# A nanobody against a response regulatory domain

The surface that the nanobody covered on its target, a response regulatory domain-containing protein, comprised a strand, neighbouring helices and adjoining loops. All structures and binding effects described here were computed, and none was measured.

Target sequence: MTATILLIDDNAVQVATRQAILRRAGYYAIAVLNPKQALDQFQGSGFAAPIDLVITDHIMPGMNGSEFVSQLRQTQPLLPVLVISGLEEAEDEYTGLNVLFRLKPLPPDNLLASVDSLVAHPA

Starting nanobody, numbered sequentially along the chain: QVQLVESGGGMVQPGGSLRLSCAASGFTFSNYDMSWVRRAPGKGPEWVSSIDPDSRFTLYADSVKGRFTISRDNAKNTLYLQMNSLKPEDTALYYCAKVDWIEMGLLKDWGQGTQVTVSS

In silico complex, binder last:
């Protein structure tokens, strides 16, 4: 019933803000600051709940969003992904990765609308 | 520093009930998501249930929905799992775990576990 969202973003303030927005709207949101650790958890002991949607930032140290999603698709071909980026040109890096791409700034209502559209169909 | 102590396990027949408790110390319990995880003999860890600080979100694995209820008492720093209609496949070592969002939404700190055995 409750959709669980994994937020991946190296910016702790931004991820905490998005987590609060999502939880207030009725989504269970789990925050991860390190994309490599998130990949390890998909293959290991798992998260605090099964993941229904991934929201990832694009610019992150060590592994950007497109690198993360490319690796994620090796084991999770159908998991919905929302990418949030400050760089419009970064969208091309996600070609063939089956993501929804959104530019910053992404206001709370637009974030929630994107999330709702992505979780409404797979349930 | 973080300490999680599970209790309330035991042997029970199929259809029976148990209530597990987890006493927490060494951190501000009321600020953290908490989870129950179990490990059946010869198997890896399996997520069972999670609860947020305000008990607004309670989440369950499909295998336990409708039979298990997670709850917390922040005044007593205690996490609970009410297990009803127990089945042999629920036999496992049950752990409570603290979820630390700063490092990740991953299960970080674990207790020693409490054994639940369901046998006919």
């Amino acid at each position: 019933m409750t959709a669980t969202i994994l937020l991946i973003d190296d910016n702790a303030v931004q991820v905490a803000t998005r987590q609060a927005i999502l939880r207030r709207a009725g989504y269970y949101a789990i925050a991860v600051l390190n994309p490599k650790q998130a990949l390890d958890q998909f293959q290991g002991s798992g998260f605090a709940a099964p993941i229904d949607l991934v929201i990832t930032d694009h610019i992150m140290p060590g592994m950007n969003g497109s690198e993360f999603v490319s690796q994620l698709r090796q084991t999770q071909p159908l998991l919905p992904v929302l990418v949030i980026s400050g760089l419009e040109e970064a969208e091309d890096e996600y070609t063939g990765l089956n993501v929804l791409f959104r530019l910053k700034p992404l206001p709370p209502d637009n974030l929630l609308a994107s999330v709702d559209s992505l979780v409404a169909h797979p349930a | 520093q973080v300490q999680l102590v599970e209790s309330g396990g035991g042997m029970v027949q199929p259809g029976g009930s148990l209530r597990l408790s987890c006493a927490a110390s060494g951190f501000t319990f009321s600020n953290y998501d908490m989870s129950w995880v179990r490990r059946a003999p010869g198997k890896g860890p399996e997520w069972v249930s999670s609860i947020d600080p305000d008990s607004r979100f309670t989440l369950y694995a499909d295998s336990v929905k409708g039979r298990f209820t997670i709850s917390r008492d922040n005044a007593k720093n205690t996490l609970y799992l009410q297990m009803n209609s127990l089945k042999p496949e629920d036999t496992a070592l049950y752990y409570c775990a603290k979820v630390d969002w700063i490092e990740m939404g991953l299960l970080k700190d674990w207790g020693q576990g409490t054994q639940v055995t369901v046998s006919s």

Binder Asp33 formed a salt bridge with target Arg23 and a hydrogen bond to target Tyr28, against which binder Phe57 and Leu59 also rested. Binder Trp47 and Ser50 hydrogen-bonded to the backbone of target Ala48. Each mutant was built from and compared with the reference, the best design at that point, initially this starting nanobody.

## Around target Tyr28 and Ala48

S35L+D52W was predicted to diminish binding greatly. Ser35 in CDR1 had only grazed target Ala48, as Asp52 in CDR2 had grazed target Arg23 and Tyr28. The mutant could not be placed reliably, perhaps because the bulky hydrophobic replacements did not fit.

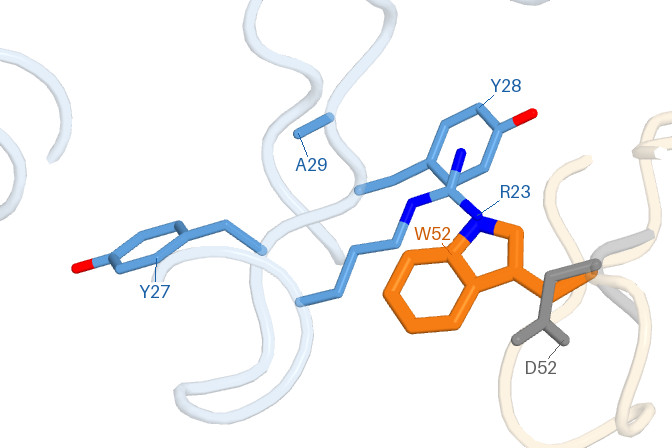
D52W near target Arg23 and Tyr28, with the old side chain gray, the new one orange and target residues blue. In every panel, a dashed line is a polar contact in that particular model; the text goes by what most predictions agree on, which may be fewer bonds.

F57I+G105S gave a large predicted loss. The ring of Phe57 in CDR2 had lain across target Thr2, Arg23 and Gly26 to Tyr28, a patch that branched isoleucine might cover poorly. Serine also added a side chain where CDR3 skimmed target Ala31 and Ala48. No dependable pose emerged.

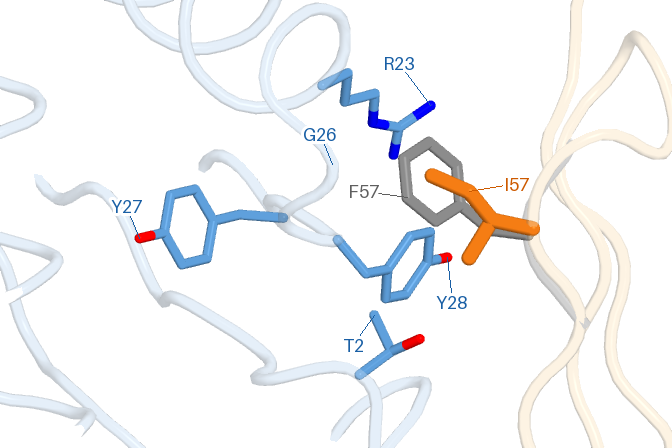
F57I beside target Thr2, Arg23 and Tyr28.

S35A+V99T ranked far lower. Both binder positions had lightly touched target Ala48; one lost a hydroxyl and the other gained one. Such faint contacts did not explain why the binding mode became uncertain.

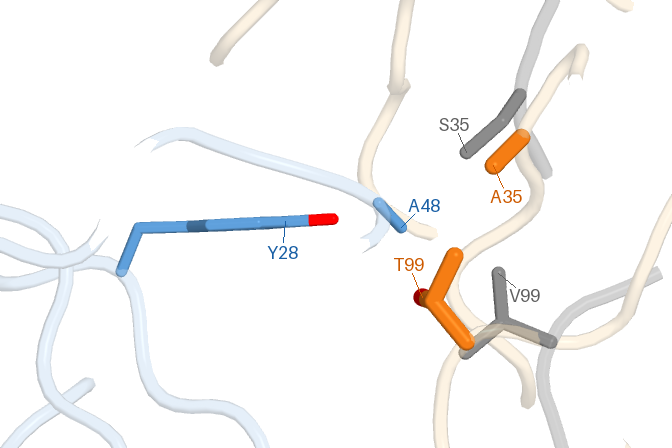
S35A+V99T with target Tyr28 and Ala48.

S50K+R56N was expected to hurt badly. Lysine removed the CDR2 hydroxyl that had bonded to the backbone of target Ala48, while asparagine shortened a side chain near target Arg23 and Arg24. A long, charged residue plausibly could not stand in for serine, though no reliable complex was available to check.

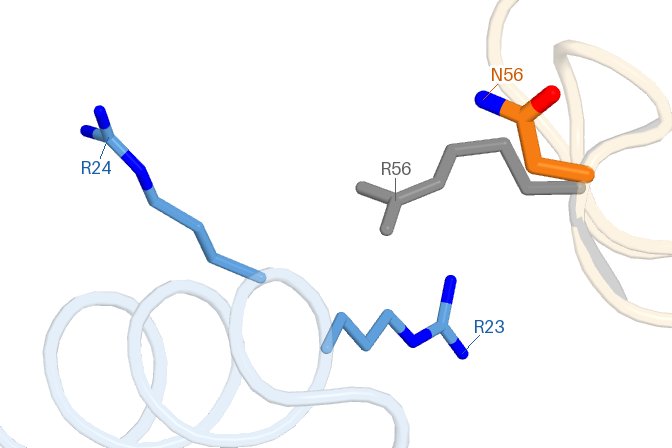
R56N next to target Arg23 and Arg24.

For D52G+L107Q, the predicted loss was again large. Leu107 in CDR3 had offered target Ala48 a nonpolar surface, which glutamine would mimic poorly, and glycine may have loosened CDR2. The mutant's placement was unresolved.

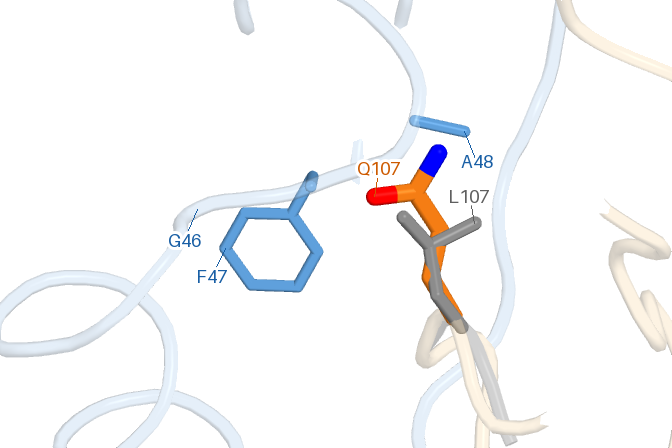
L107Q with target Gly46, Phe47 and Ala48.

V99L+L106I was expected to reduce affinity sharply. In CDR3, Val99 had bordered target Ala48 and Leu106 had leaned on target Gln41 and Phe47. Both stayed hydrophobic, yet no convincing pose remained, suggesting that size or branching mattered.

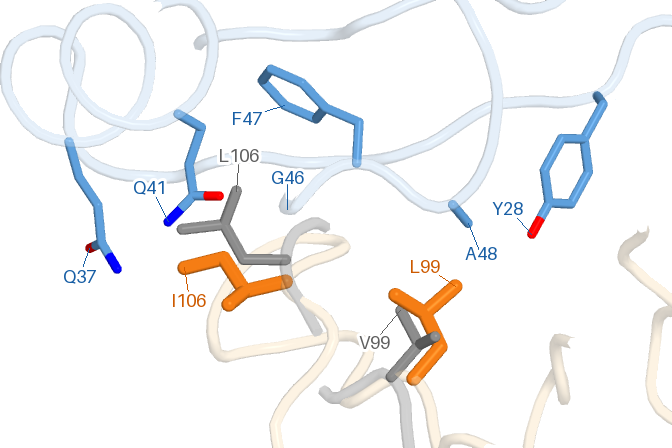
V99L+L106I among target Gln41, Phe47 and Ala48.

D33F+S35V, both in CDR1, ranked much lower than the reference. Phenylalanine could reproduce neither the salt bridge to target Arg23 nor the hydrogen bond to target Tyr28, and valine removed a hydroxyl near target Ala48. The missing polar groups may explain the lack of a trustworthy pose.

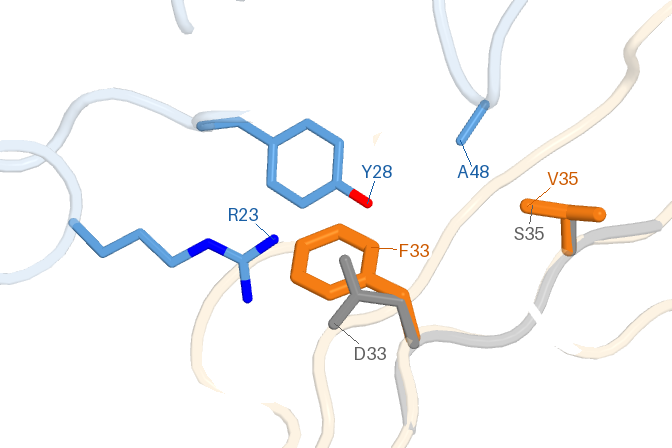
D33F+S35V with target Arg23, Tyr28 and Ala48.

## CDR3 and the rim of the interface

N31D+E103N was predicted to boost binding, and both substitutions entered the reference. Position 31 in CDR1 had no lasting target contact in either form, and position 103 in CDR3 merely brushed target Gln37 before and after. Binder Leu106 even lost its packing against target Phe47. A shorter, neutral residue may have suited CDR3, but the contacts did not account for the gain.

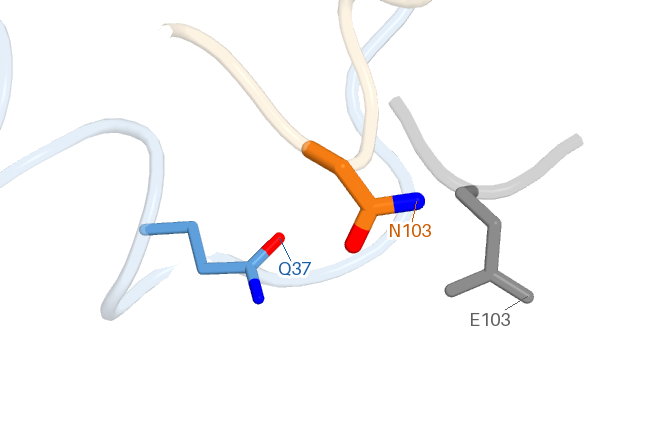
E103N beside target Gln37.

W101G+K108S brought a large predicted gain and was carried forward too. Binder Trp101 had rested on target Ile30, whereas glycine made no persistent contact, nor did either residue at binder position 108. The new interactions lay elsewhere: binder Gly105 formed backbone-to-backbone hydrogen bonds with target Ala31 and Ala48, and the backbone of framework Pro45 bonded to target Ser45, although binder Met104 left target Phe47. Removing the indole may have let CDR3 settle against the target, but neither substitution was tested alone.

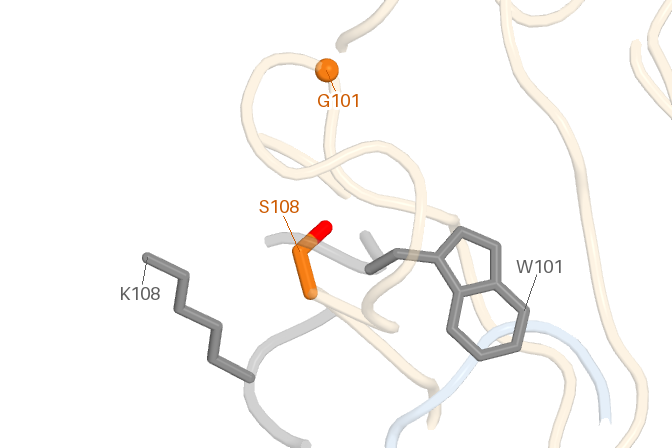
W101G+K108S, with no target residue near enough to be drawn.

## CDR2 and CDR3 along the target strand

F57Y+G105H ranked far below this updated reference. Tyrosine added a hydroxyl to the ring covering target Arg23 and Tyr28, and histidine added bulk where the binder backbone had bonded to target Ala31 and Ala48. Either could have crowded the interface, which was no longer modelled with confidence.

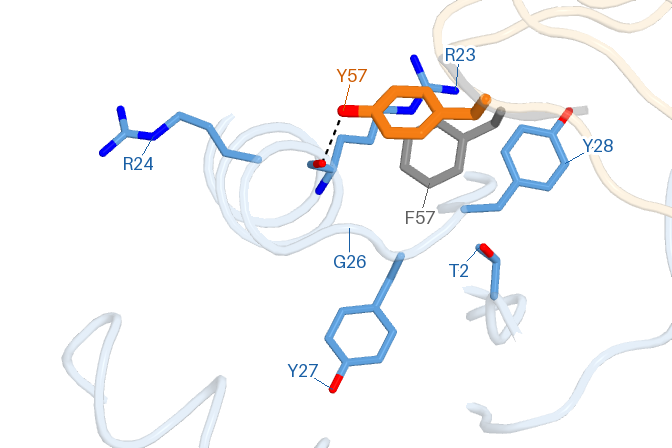
F57Y with target Thr2, Arg23 and Tyr28.

F57W+N103L was predicted to diminish binding severely. In the reference, binder Asn103 now lay against target Val32 and hydrogen-bonded to the backbone of target Leu33. Leucine had a similar size but no polar group, while tryptophan may have been too large for the phenylalanine site. The pose was left in doubt.

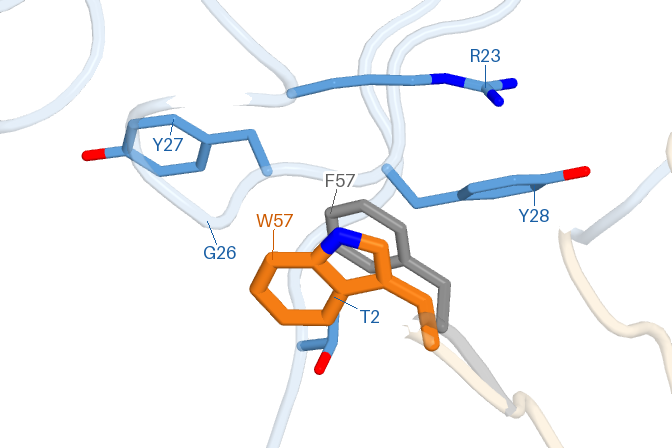
F57W near target Arg23, Gly26 and Tyr28.

With G105I+L106R, affinity was expected to fall steeply. Binder Ile105 lost glycine's backbone bonds to target Ala31 and Ala48 and only grazed target Gln37 and Gln41. Binder Leu106 had nestled among target Val32, Gln37, Gln41 and Phe47, but arginine just reached target Ser45. Binder Met104 picked up target Ile30, yet binder Pro45 and Arg56 lost their bonds to target Ser45 and Arg24, respectively, suggesting that the whole nanobody had shifted.

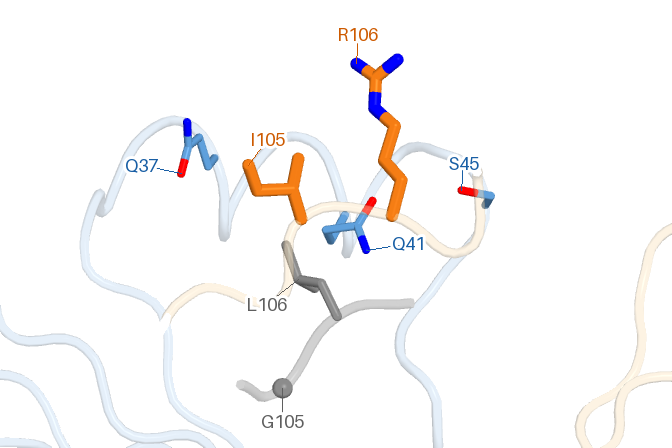
G105I+L106R with target Gln37, Gln41 and Ser45.

D33L+N103F produced a heavy predicted loss. Hydrophobic side chains replaced the carboxylate that had engaged target Arg23 and Tyr28 and the amide beside target Leu33. No credible complex resulted, so the added nonpolar surface apparently could not make up for those polar bonds.

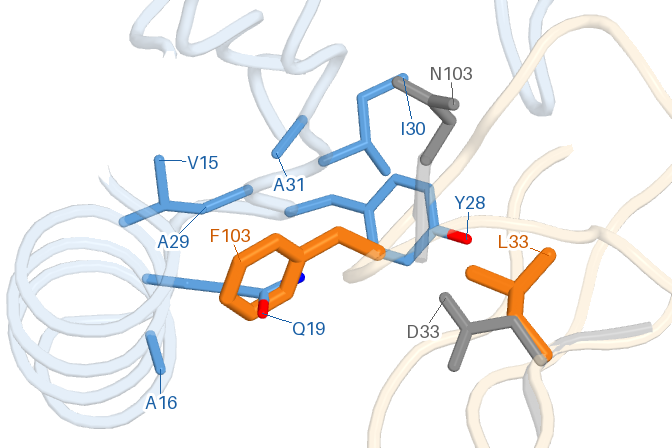
D33L+N103F with target Gln19, Tyr28 and Ile30.

I102V+N103D was expected to hurt considerably. Valine trimmed a CDR3 side chain that had touched target Leu33. Aspartate kept asparagine's shape but added charge and could not donate a hydrogen bond, a possible mismatch with the backbone of that same leucine. The new contacts could not be established.

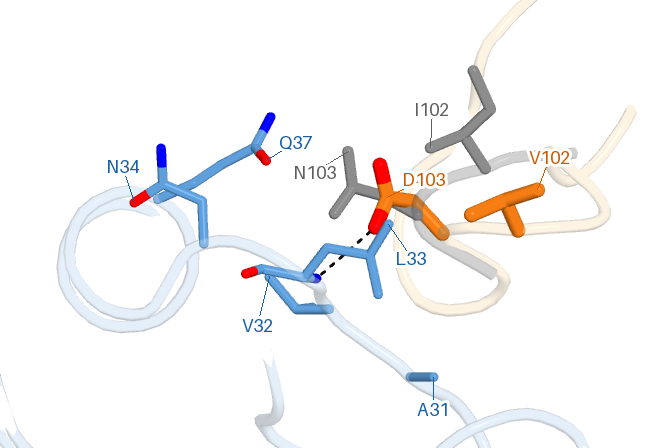
I102V+N103D along target Val32, Leu33 and Asn34.

F57I+G105M also ranked far lower. It removed the aromatic face over target Gly26 to Tyr28 and put a long side chain where CDR3 had hugged target Ala31 and Ala48. As with the earlier pairs at these binder positions, docking was uncertain, consistent with poorer packing, crowding or both.

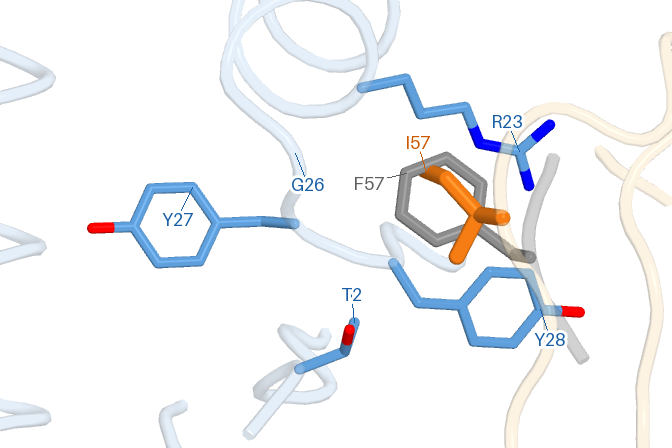
F57I with target Arg23, Tyr27 and Tyr28.

P53E+F57M, both in CDR2, was expected to reduce affinity, though less drastically. Binder Glu53 formed a salt bridge with target Arg23, which proline had scarcely contacted, and methionine kept phenylalanine's partners except target Thr2. Binder Ser35 gained a hydrogen bond to the backbone of target Ala48, while binder Pro45 lost its bond to target Ser45. The new bonds may not have repaid the loss of proline's rigidity or of the flat ring.

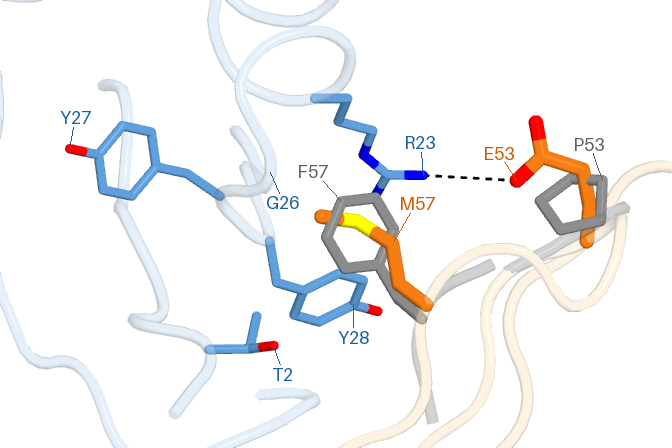
P53E+F57M beside target Thr2, Arg23 and Tyr28.

## The interface as a whole

The best design carried N31D+W101G+E103N+K108S and ranked far higher than the start, with a confidently predicted interface.

Final sequence: QVQLVESGGGMVQPGGSLRLSCAASGFTFSDYDMSWVRRAPGKGPEWVSSIDPDSRFTLYADSVKGRFTISRDNAKNTLYLQMNSLKPEDTALYYCAKVDGINMGLLSDWGQGTQVTVSS

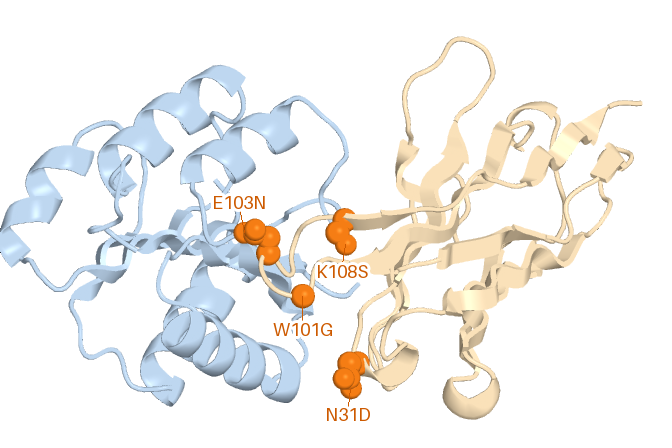
The final complex, with the target pale blue, the binder pale orange and side chains that differ from the start as orange spheres.

Around target Arg23 and Tyr28, the predictions favored a carboxylate at binder position 33 and phenylalanine at 57. At target Ala48, they favored a design retaining hydrogen bonds from binder Trp47 and Ser50 and nonpolar packing from binder Val99 and Leu107. Along target Ala31 to Leu33, they favored a close-fitting CDR3, with isoleucine at 102, a neutral amide at 103, backbone bonds from Met104 and Gly105, and leucine at 106. Glycine at binder position 101 and serine at 108 were favored as a pair, despite making no steady contact.

The predictions disfavored mutants that gave binder position 105 a side chain, replaced Phe57 or Ser35, or made position 33 or 103 hydrophobic. Because substitutions always came in pairs, each single-position preference remained an inference.